Reading a nanobody interface on L-rhamnose mutarotase, swap by swap

The starting design is a 118-residue nanobody that rests its three binding loops, CDR1, CDR2 and CDR3, against L-rhamnose mutarotase from Rhizobiaceae (possibly just one domain of it). Every structure and every verdict on binding here comes from computer prediction, and none from measurement.

Target sequence: MGSTKAFLLRIRQGKIAEYKRRHAQIWPEMVEALEQLGYRHYDIFVHEDSGCVFGHVLIDSTVTGQADHPTILRWRAYMADVLEMDGDLPVQEALEKVFALSHHV

Starting nanobody: QVKLEESGGGLVQAGGSLRLSCAASGRTDSINYMGWFRQTPGKERELVAAIDGFLAYTHYADSVKGRFTISRDNAKSTVYLQMNSLKPEDTAVYYCAAIERRNKYEYWGPGTQVTVSS

The two are predicted to dock like this:
Amino acid sequence: MGSTKAFLLRIRQGKIAEYKRRHAQIWPEMVEALEQLGYRHYDIFVHEDSGCVFGHVLIDSTVTGQADHPTILRWRAYMADVLEMDGDLPVQEALEKVFALSHHV
Amino acid sequence: QVKLEESGGGLVQAGGSLRLSCAASGRTDSINYMGWFRQTPGKERELVAAIDGFLAYTHYADSVKGRFTISRDNAKSTVYLQMNSLKPEDTAVYYCAAIERRNKYEYWGPGTQVTVSS
């Protein structure tokens, strides 16, 4: 069981196609790492005109977070040339949840 | 509004270990990064470690790499700083801080004293 969160990233100028290609060819070990960290749902949306990327995730709150998963560190380094960065971290913004419809099943 | 509260500070001998905790309450789903800063008298606060709320990205100051580990417990909205191989120069007030927006820490805890004796 968990809660949904959303965040925003920014793709560097001219890098949208490469961003999409890398996610279409996502490493199988990256998928495994996300599962181990409790990610139960993870959609990524690209708005091409602005270069913004929107992530929407469902994270299992019962999984204790691990900050230094080797595969996540490698992926961050791999994506650094396509995402806007502040130092060695991606420029990232948390998004406020303003509506949720979770009982419609 | 986000509230942050540190615990786990104290006196420890050089070479020892402490674990700091920072409990977040309020609107914690909008926290982008949480981190630890430290401050000695007469100096500005310096970033020690940070962790994001989404992808488990971490950052460490060079002076603590290999000795300190930041982690989080999503069920408790809590961030930890495991401090090993402590040195007298690690003595400081340690502050938990949080970012809702990408470029500045907006929320701060009251601080917890860490004192490392030789």

Residues are numbered sequentially along each chain, not by an antibody scheme. In the nanobody's CDR2, F54 lies on the target's strand residues K5, A6 and F7, L55 meets target Y39 and Y42, Y57 leans on target helix residues I72 and R76, and T58 hydrogen-bonds to target D68. From CDR1, N32 bonds to target Q92 and R27 forms a salt bridge with target E96. CDR3 touches target V91 through R102, and the framework adds a few hydrogen bonds.

All swaps are in the nanobody. Each variant is built on and compared with the reference, the best design so far, which changes only when a variant beats it.

The first variant is D52N, in CDR2, where the aspartate hydrogen-bonds to target Q92. The predicted effect is negative, and the model no longer places the nanobody reliably. Asparagine keeps the shape and drops the charge, but with no trustworthy pose it is unclear why that matters here.

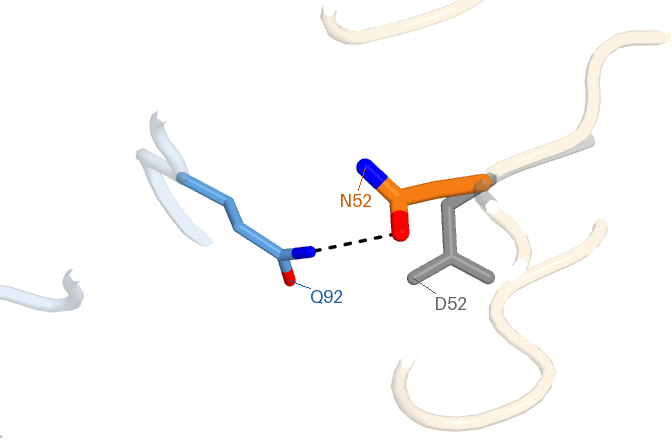
D52N beside target Q92, with the old side chain in gray, the new one in orange and target residues in blue. Throughout, dashed lines are the polar contacts of just the one model drawn; some don't hold up in repeat predictions, and the text doesn't count them.

E100R reverses a charge in CDR3, where the glutamate only grazes target A94. This brings a predicted gain, and R100 enters the reference. The arginine lightly brushes target Q92, E93 and A94, and the pose shifts: nanobody D29 now bonds to the backbone of target K97, and L55 trades target Y42 for packing on Y39 and I72. A positive charge probably suits a target loop that carries the acidic E93 and E96.

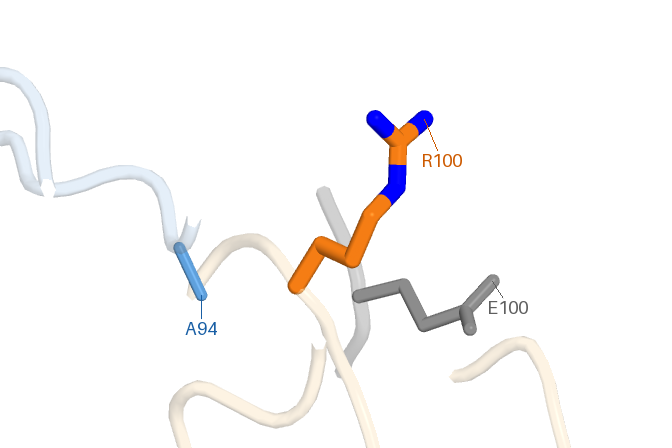
E100R with target A94.

The next variant pairs L55I with R100L. The leucine packs on target Y39 and I72, while the arginine skims the target's Q92 to A94 stretch. The predicted loss is large, with no dependable pose. Isoleucine branches close to the backbone and may fit badly, and R100L removes a charge near an acidic loop, but the two effects cannot be separated.

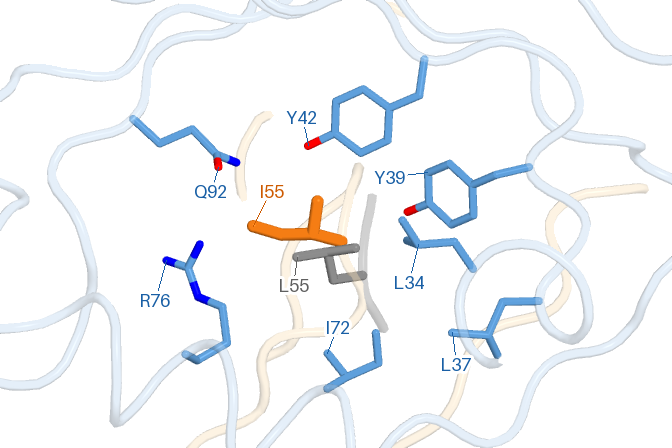
L55I among target L34, L37, Y39, Y42 and I72.

S30T, F54K and Y57G come together. S30 rests on target E96, F54 covers target K5, A6, F7 and A94, and Y57 lies against target L73, R76 and L89. The predicted effect is strongly negative, and no convincing complex forms. Two aromatic rings disappear at once, and a lysine arrives near the target's own K5. Either could account for it, and S30T cannot be judged.

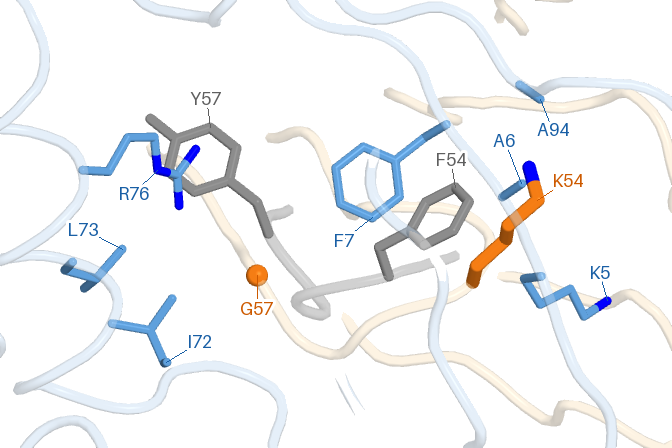
F54K and Y57G with target K5, A6, F7, I72, L73 and R76.

Another variant combines Y33E, D52N and L55F. Beforehand, Y33 hardly reaches target L89, D52 bonds to target Q92, and L55 sits on target Y39 and I72. The result is a large predicted gain, and all three swaps carry forward. E33 has no lasting contact, N52 keeps the bond to Q92, and F55 packs on target F7 and I72. Nanobody N32 also spreads onto target E93 and A94. A bigger ring filling a hydrophobic patch is an attractive explanation, though no swap is isolated. D52N was unfavorable alone, so either its effect depends on context or its partners outweigh it.

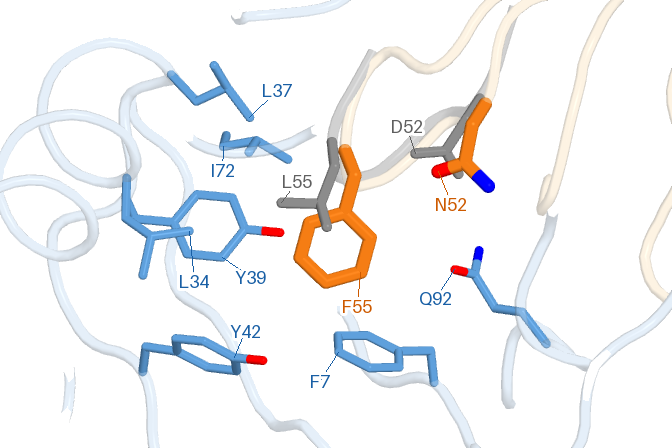
L55F and D52N with target F7, L34, Y39, I72 and Q92.

R27Q, D29Y and R100V alter three charged residues. R27 and R100 both form salt bridges with target E96, R100 also pairs its backbone with target A94, and R27 and D29 bond to the backbone of target K97. A large predicted loss follows. Q27 has no steady partner, Y29 and V100 make only glancing contacts, and nanobody N32 loses part of its hold. Removing both positive partners of E96 is a likely contributor.

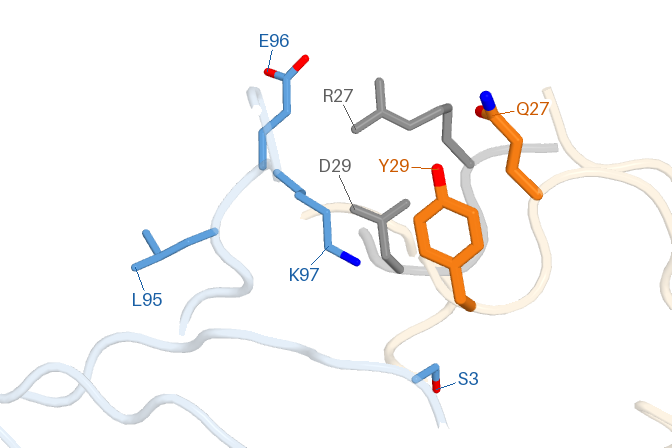
D29Y and R27Q near target S3, L95, E96 and K97.

I31L and N32A change neighbors in CDR1. I31 scarcely meets target A94, whereas N32 packs along target Q92, E93 and A94 and hydrogen-bonds to Q92 and A94. For this pair the predicted effect is sharply negative. L31 remains peripheral, and A32 only brushes Q92 and A94. Alanine may be too short to cover this loop, although I31L could also disturb the shape of CDR1.

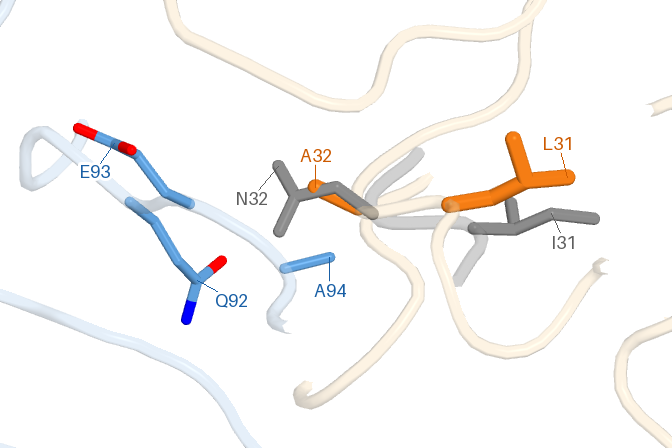
N32A and I31L beside target Q92, E93 and A94.

F54Y adds a hydroxyl to the ring that packs on target K5, A6, F7 and A94, at a position whose backbone bonds to target Y39. That one oxygen produces a large predicted loss and leaves the pose uncertain. The site is probably snug and nonpolar, with no room or bonding partner for a hydroxyl.

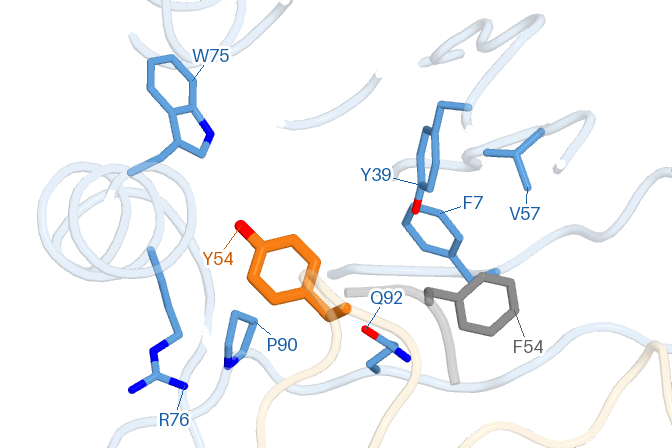
F54Y, laid onto the earlier design's pose, with target F7, Y39, V57, W75, P90 and Q92.

N52V replaces the asparagine that hydrogen-bonds to target Q92. The predicted loss is again large. Valine packs on target L89 instead, and nanobody N32 gives up its bonds to the Q92 side chain and the A94 backbone. A branched, nonpolar residue seems to sit poorly beside the polar Q92, and new packing elsewhere does not compensate.

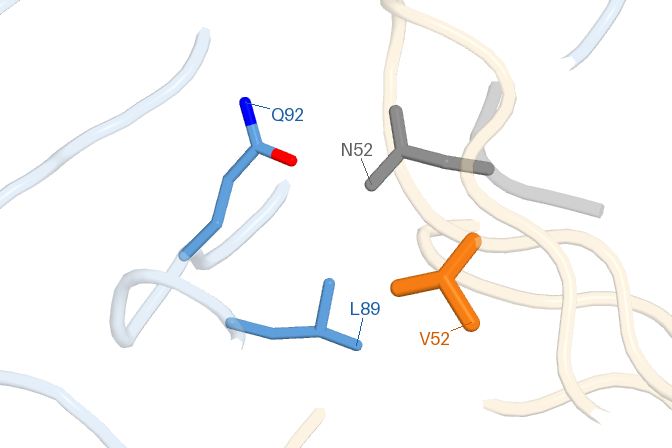
N52V with target L89 and Q92.

F54M is tried with R102Y. F54 lies on the target's K5 to F7 strand, while R102 in CDR3 has no regular contact in this reference. The predicted effect is heavily negative, and the binding mode becomes unclear. Flexible methionine may be a poor substitute for a flat ring, but the new tyrosine could share the blame.

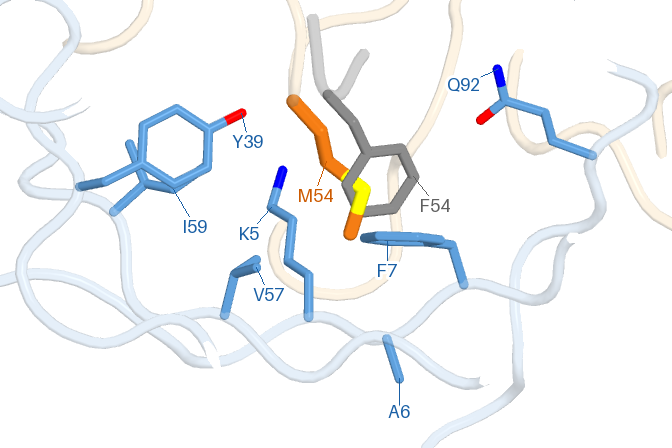
F54M among target K5, A6, F7, Y39, V57 and I59.

S30R and N32R place two arginines in CDR1, where S30 just reaches target A94 and N32 bonds along target Q92 to A94. They give a large predicted loss, with no credible pose. Positive charge is evidently not enough near this acidic loop; a long arginine may be hard to accommodate where N32 lies close to the target's backbone.

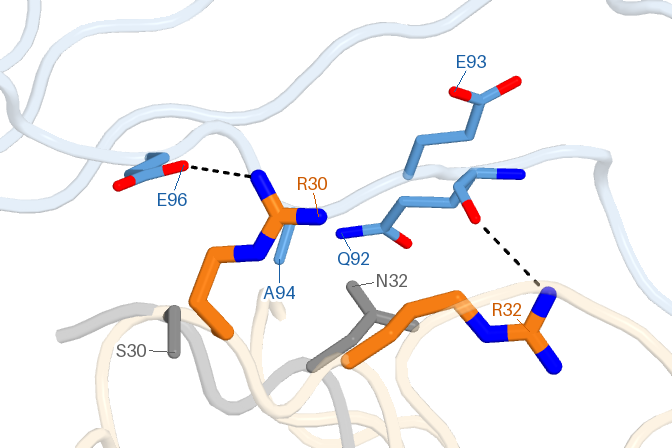
N32R and S30R near target Q92, E93, A94 and E96.

N32L, on its own, puts a nonpolar residue of similar size in place of that same asparagine and its hydrogen bonds to target Q92 and A94. The predicted effect is about neutral, and the reference keeps N32. Leucine simply packs on Q92, while nanobody F55 picks up target L34. The hydrogen bonds therefore look replaceable, and a medium-sized side chain covering Q92 may be what counts.

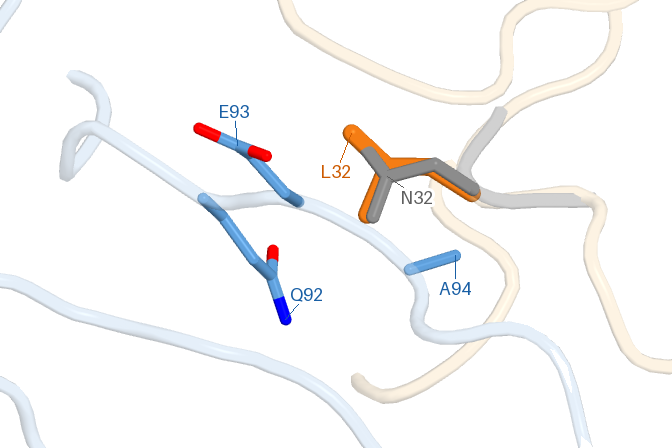
N32L against target Q92, E93 and A94.

T58P changes a CDR2 threonine that packs on target D68 and bonds to it through both backbone and side chain. The outcome is a large predicted loss, and the nanobody finds no settled position. Proline has neither a hydroxyl nor a backbone NH, and it restricts the chain, so it probably breaks this attachment.

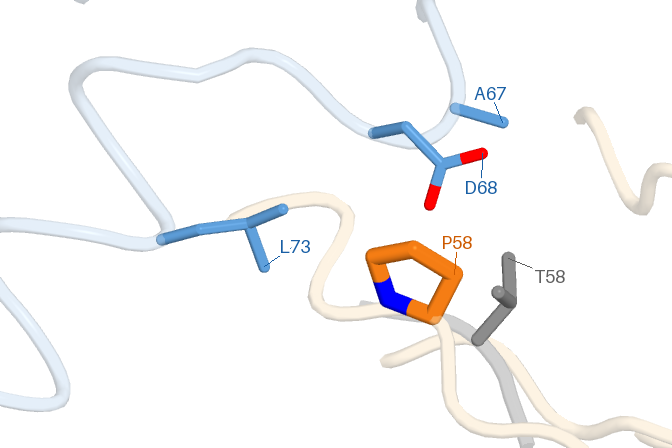
T58P with target A67, D68 and L73.

N32L returns alongside N52Y, changing two asparagines that both bond to target Q92. Together they have a strongly negative predicted effect. L32 packs on target Q92 and E93, and Y52 packs on target L89 and Q92 and bonds to the backbone of P90 and Q92. The framework residues N74 and A75, however, let go of target S61. Since N32L alone was neutral, suspicion falls on the tyrosine, whose bulk may tilt the nanobody. New local contacts need not make a better interface.

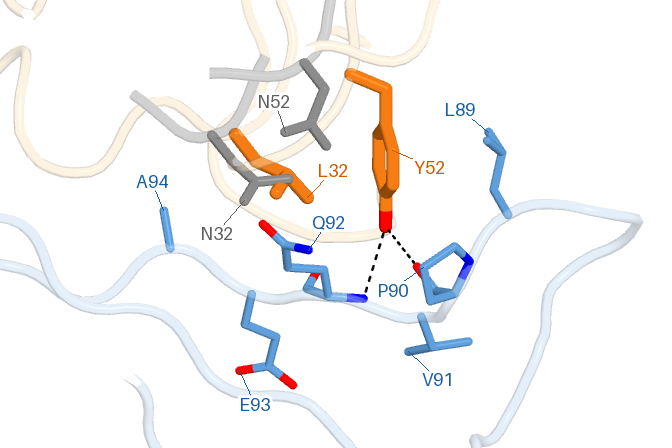
N32L and N52Y along the target loop from L89 to A94.

T58E and R102F change the threonine bonded to target D68 and an arginine with no fixed partner. The predicted loss is large, and the pose cannot be trusted. Glutamate beside D68 would put like charges together, a plausible cause, though the phenylalanine may also fit poorly.

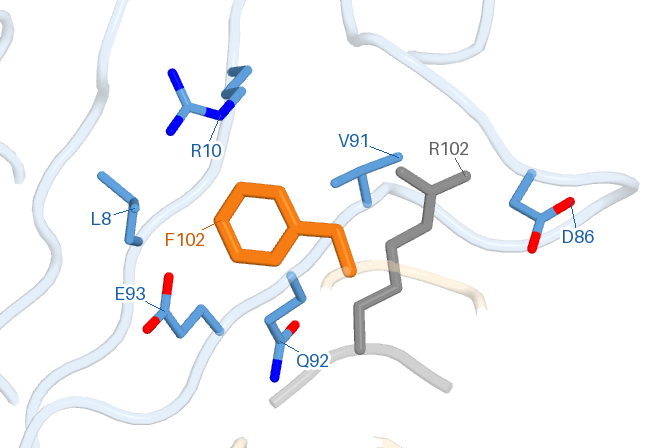
R102F near target R10, D86, V91, Q92 and E93.

I99A and R102T shorten two CDR3 residues, neither of which touches the target consistently. This variant yields a predicted gain and becomes the reference. A99 still makes no steady contact, but T102 packs on target L89 and hydrogen-bonds to the backbone of P90 and Q92. Nanobody F55 gains target L34 and Y39, while N32 withdraws from target E93 and A94. A small polar residue probably lets CDR3 lie closer to the target loop, and I99A may help it do so.

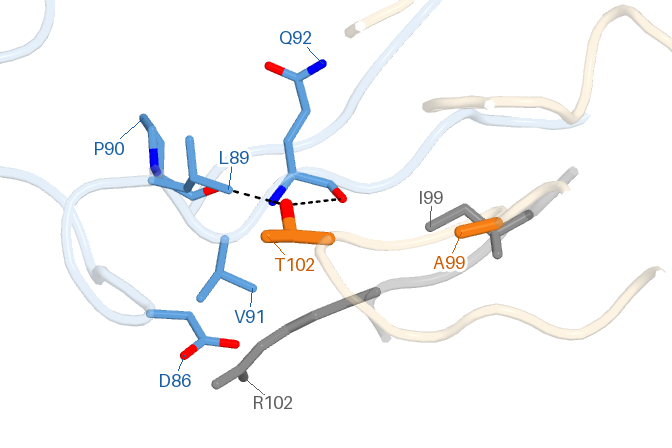
R102T and I99A with target D86, L89, P90, V91 and Q92.

S30Y and N32Q enlarge two CDR1 residues: S30, in faint contact with target A94, and N32, bonded to both side chain and backbone of target Q92. Here the predicted effect is negative. Y30 packs on target L95 and E96, and Q32 keeps the side-chain bond but not the backbone one. Because leucine managed without either bond, these contacts do not readily explain the loss.

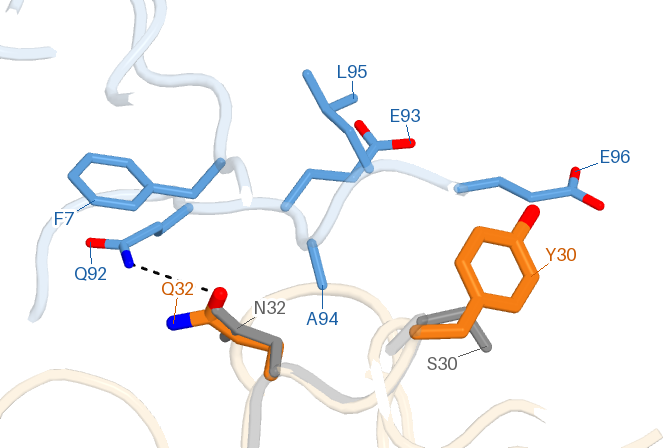
N32Q and S30Y along target Q92 to E96.

N52S, F55I and R101L are made together. N52 now only grazes target Q92, F55 packs on target F7, L34 and Y39, and R101 lies on target E93. They amount to a large predicted loss. S52 has no stable contact, I55 packs only on target I72, and L101 stays on E93 without the complementary charge. Losing the ring's coverage is a likely factor, and isoleucine at 55 appeared in an earlier loss too, though never alone.

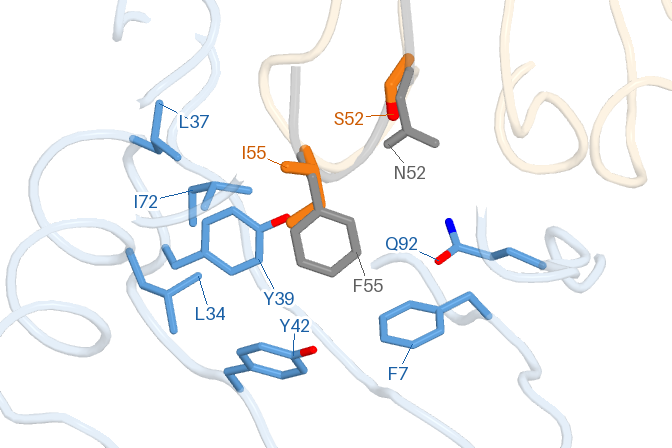
F55I and N52S with target F7, L34, Y39, I72 and Q92.

The best design overall is the variant that introduced I99A and R102T, and it also carries Y33E, D52N, L55F and E100R. It represents a large predicted gain over the start, and its interface is modelled with confidence.

Final nanobody: QVKLEESGGGLVQAGGSLRLSCAASGRTDSINEMGWFRQTPGKERELVAAINGFFAYTHYADSVKGRFTISRDNAKSTVYLQMNSLKPEDTAVYYCAAARRTNKYEYWGPGTQVTVSS

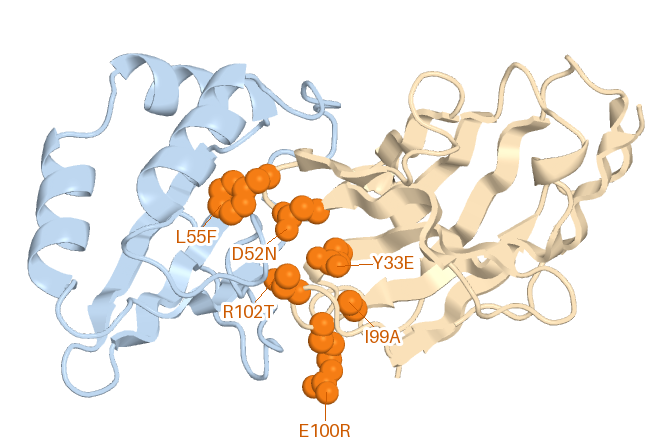
The whole final complex, with the target in pale blue, the nanobody in pale orange and the side chains that differ from the start as orange spheres.

For this target, the predictions favor a hydrophobic center in CDR2. Phenylalanine at nanobody position 54 covers target K5, A6, F7, V57 and A94, and even tyrosine is a poor replacement. A second phenylalanine at 55 covers target F7, L34 and Y39, with Y57 lying on target R76 and L89. Next to them, position 58 is best kept as a threonine that can bond to target D68.

Along the target's L89 to K97 loop, the predictions favor modest side chains at close range: asparagine or leucine at nanobody position 32, asparagine at 52 in the company of E33 and F55, and threonine at 102 with alanine at 99. Arginines at 27, 100 and 101 suit the neighborhood of target E93 and E96, while D29 holds the backbone of target K97.

They disfavor replacing F54, putting valine or tyrosine at 52, and putting proline at 58. On weaker evidence, from swaps made only in combination, they also advise against isoleucine at 55, an acid at 58, aromatic rings at 102, bulky residues at 30, very small or very long ones at 32, and removing the arginines that face the acidic loop.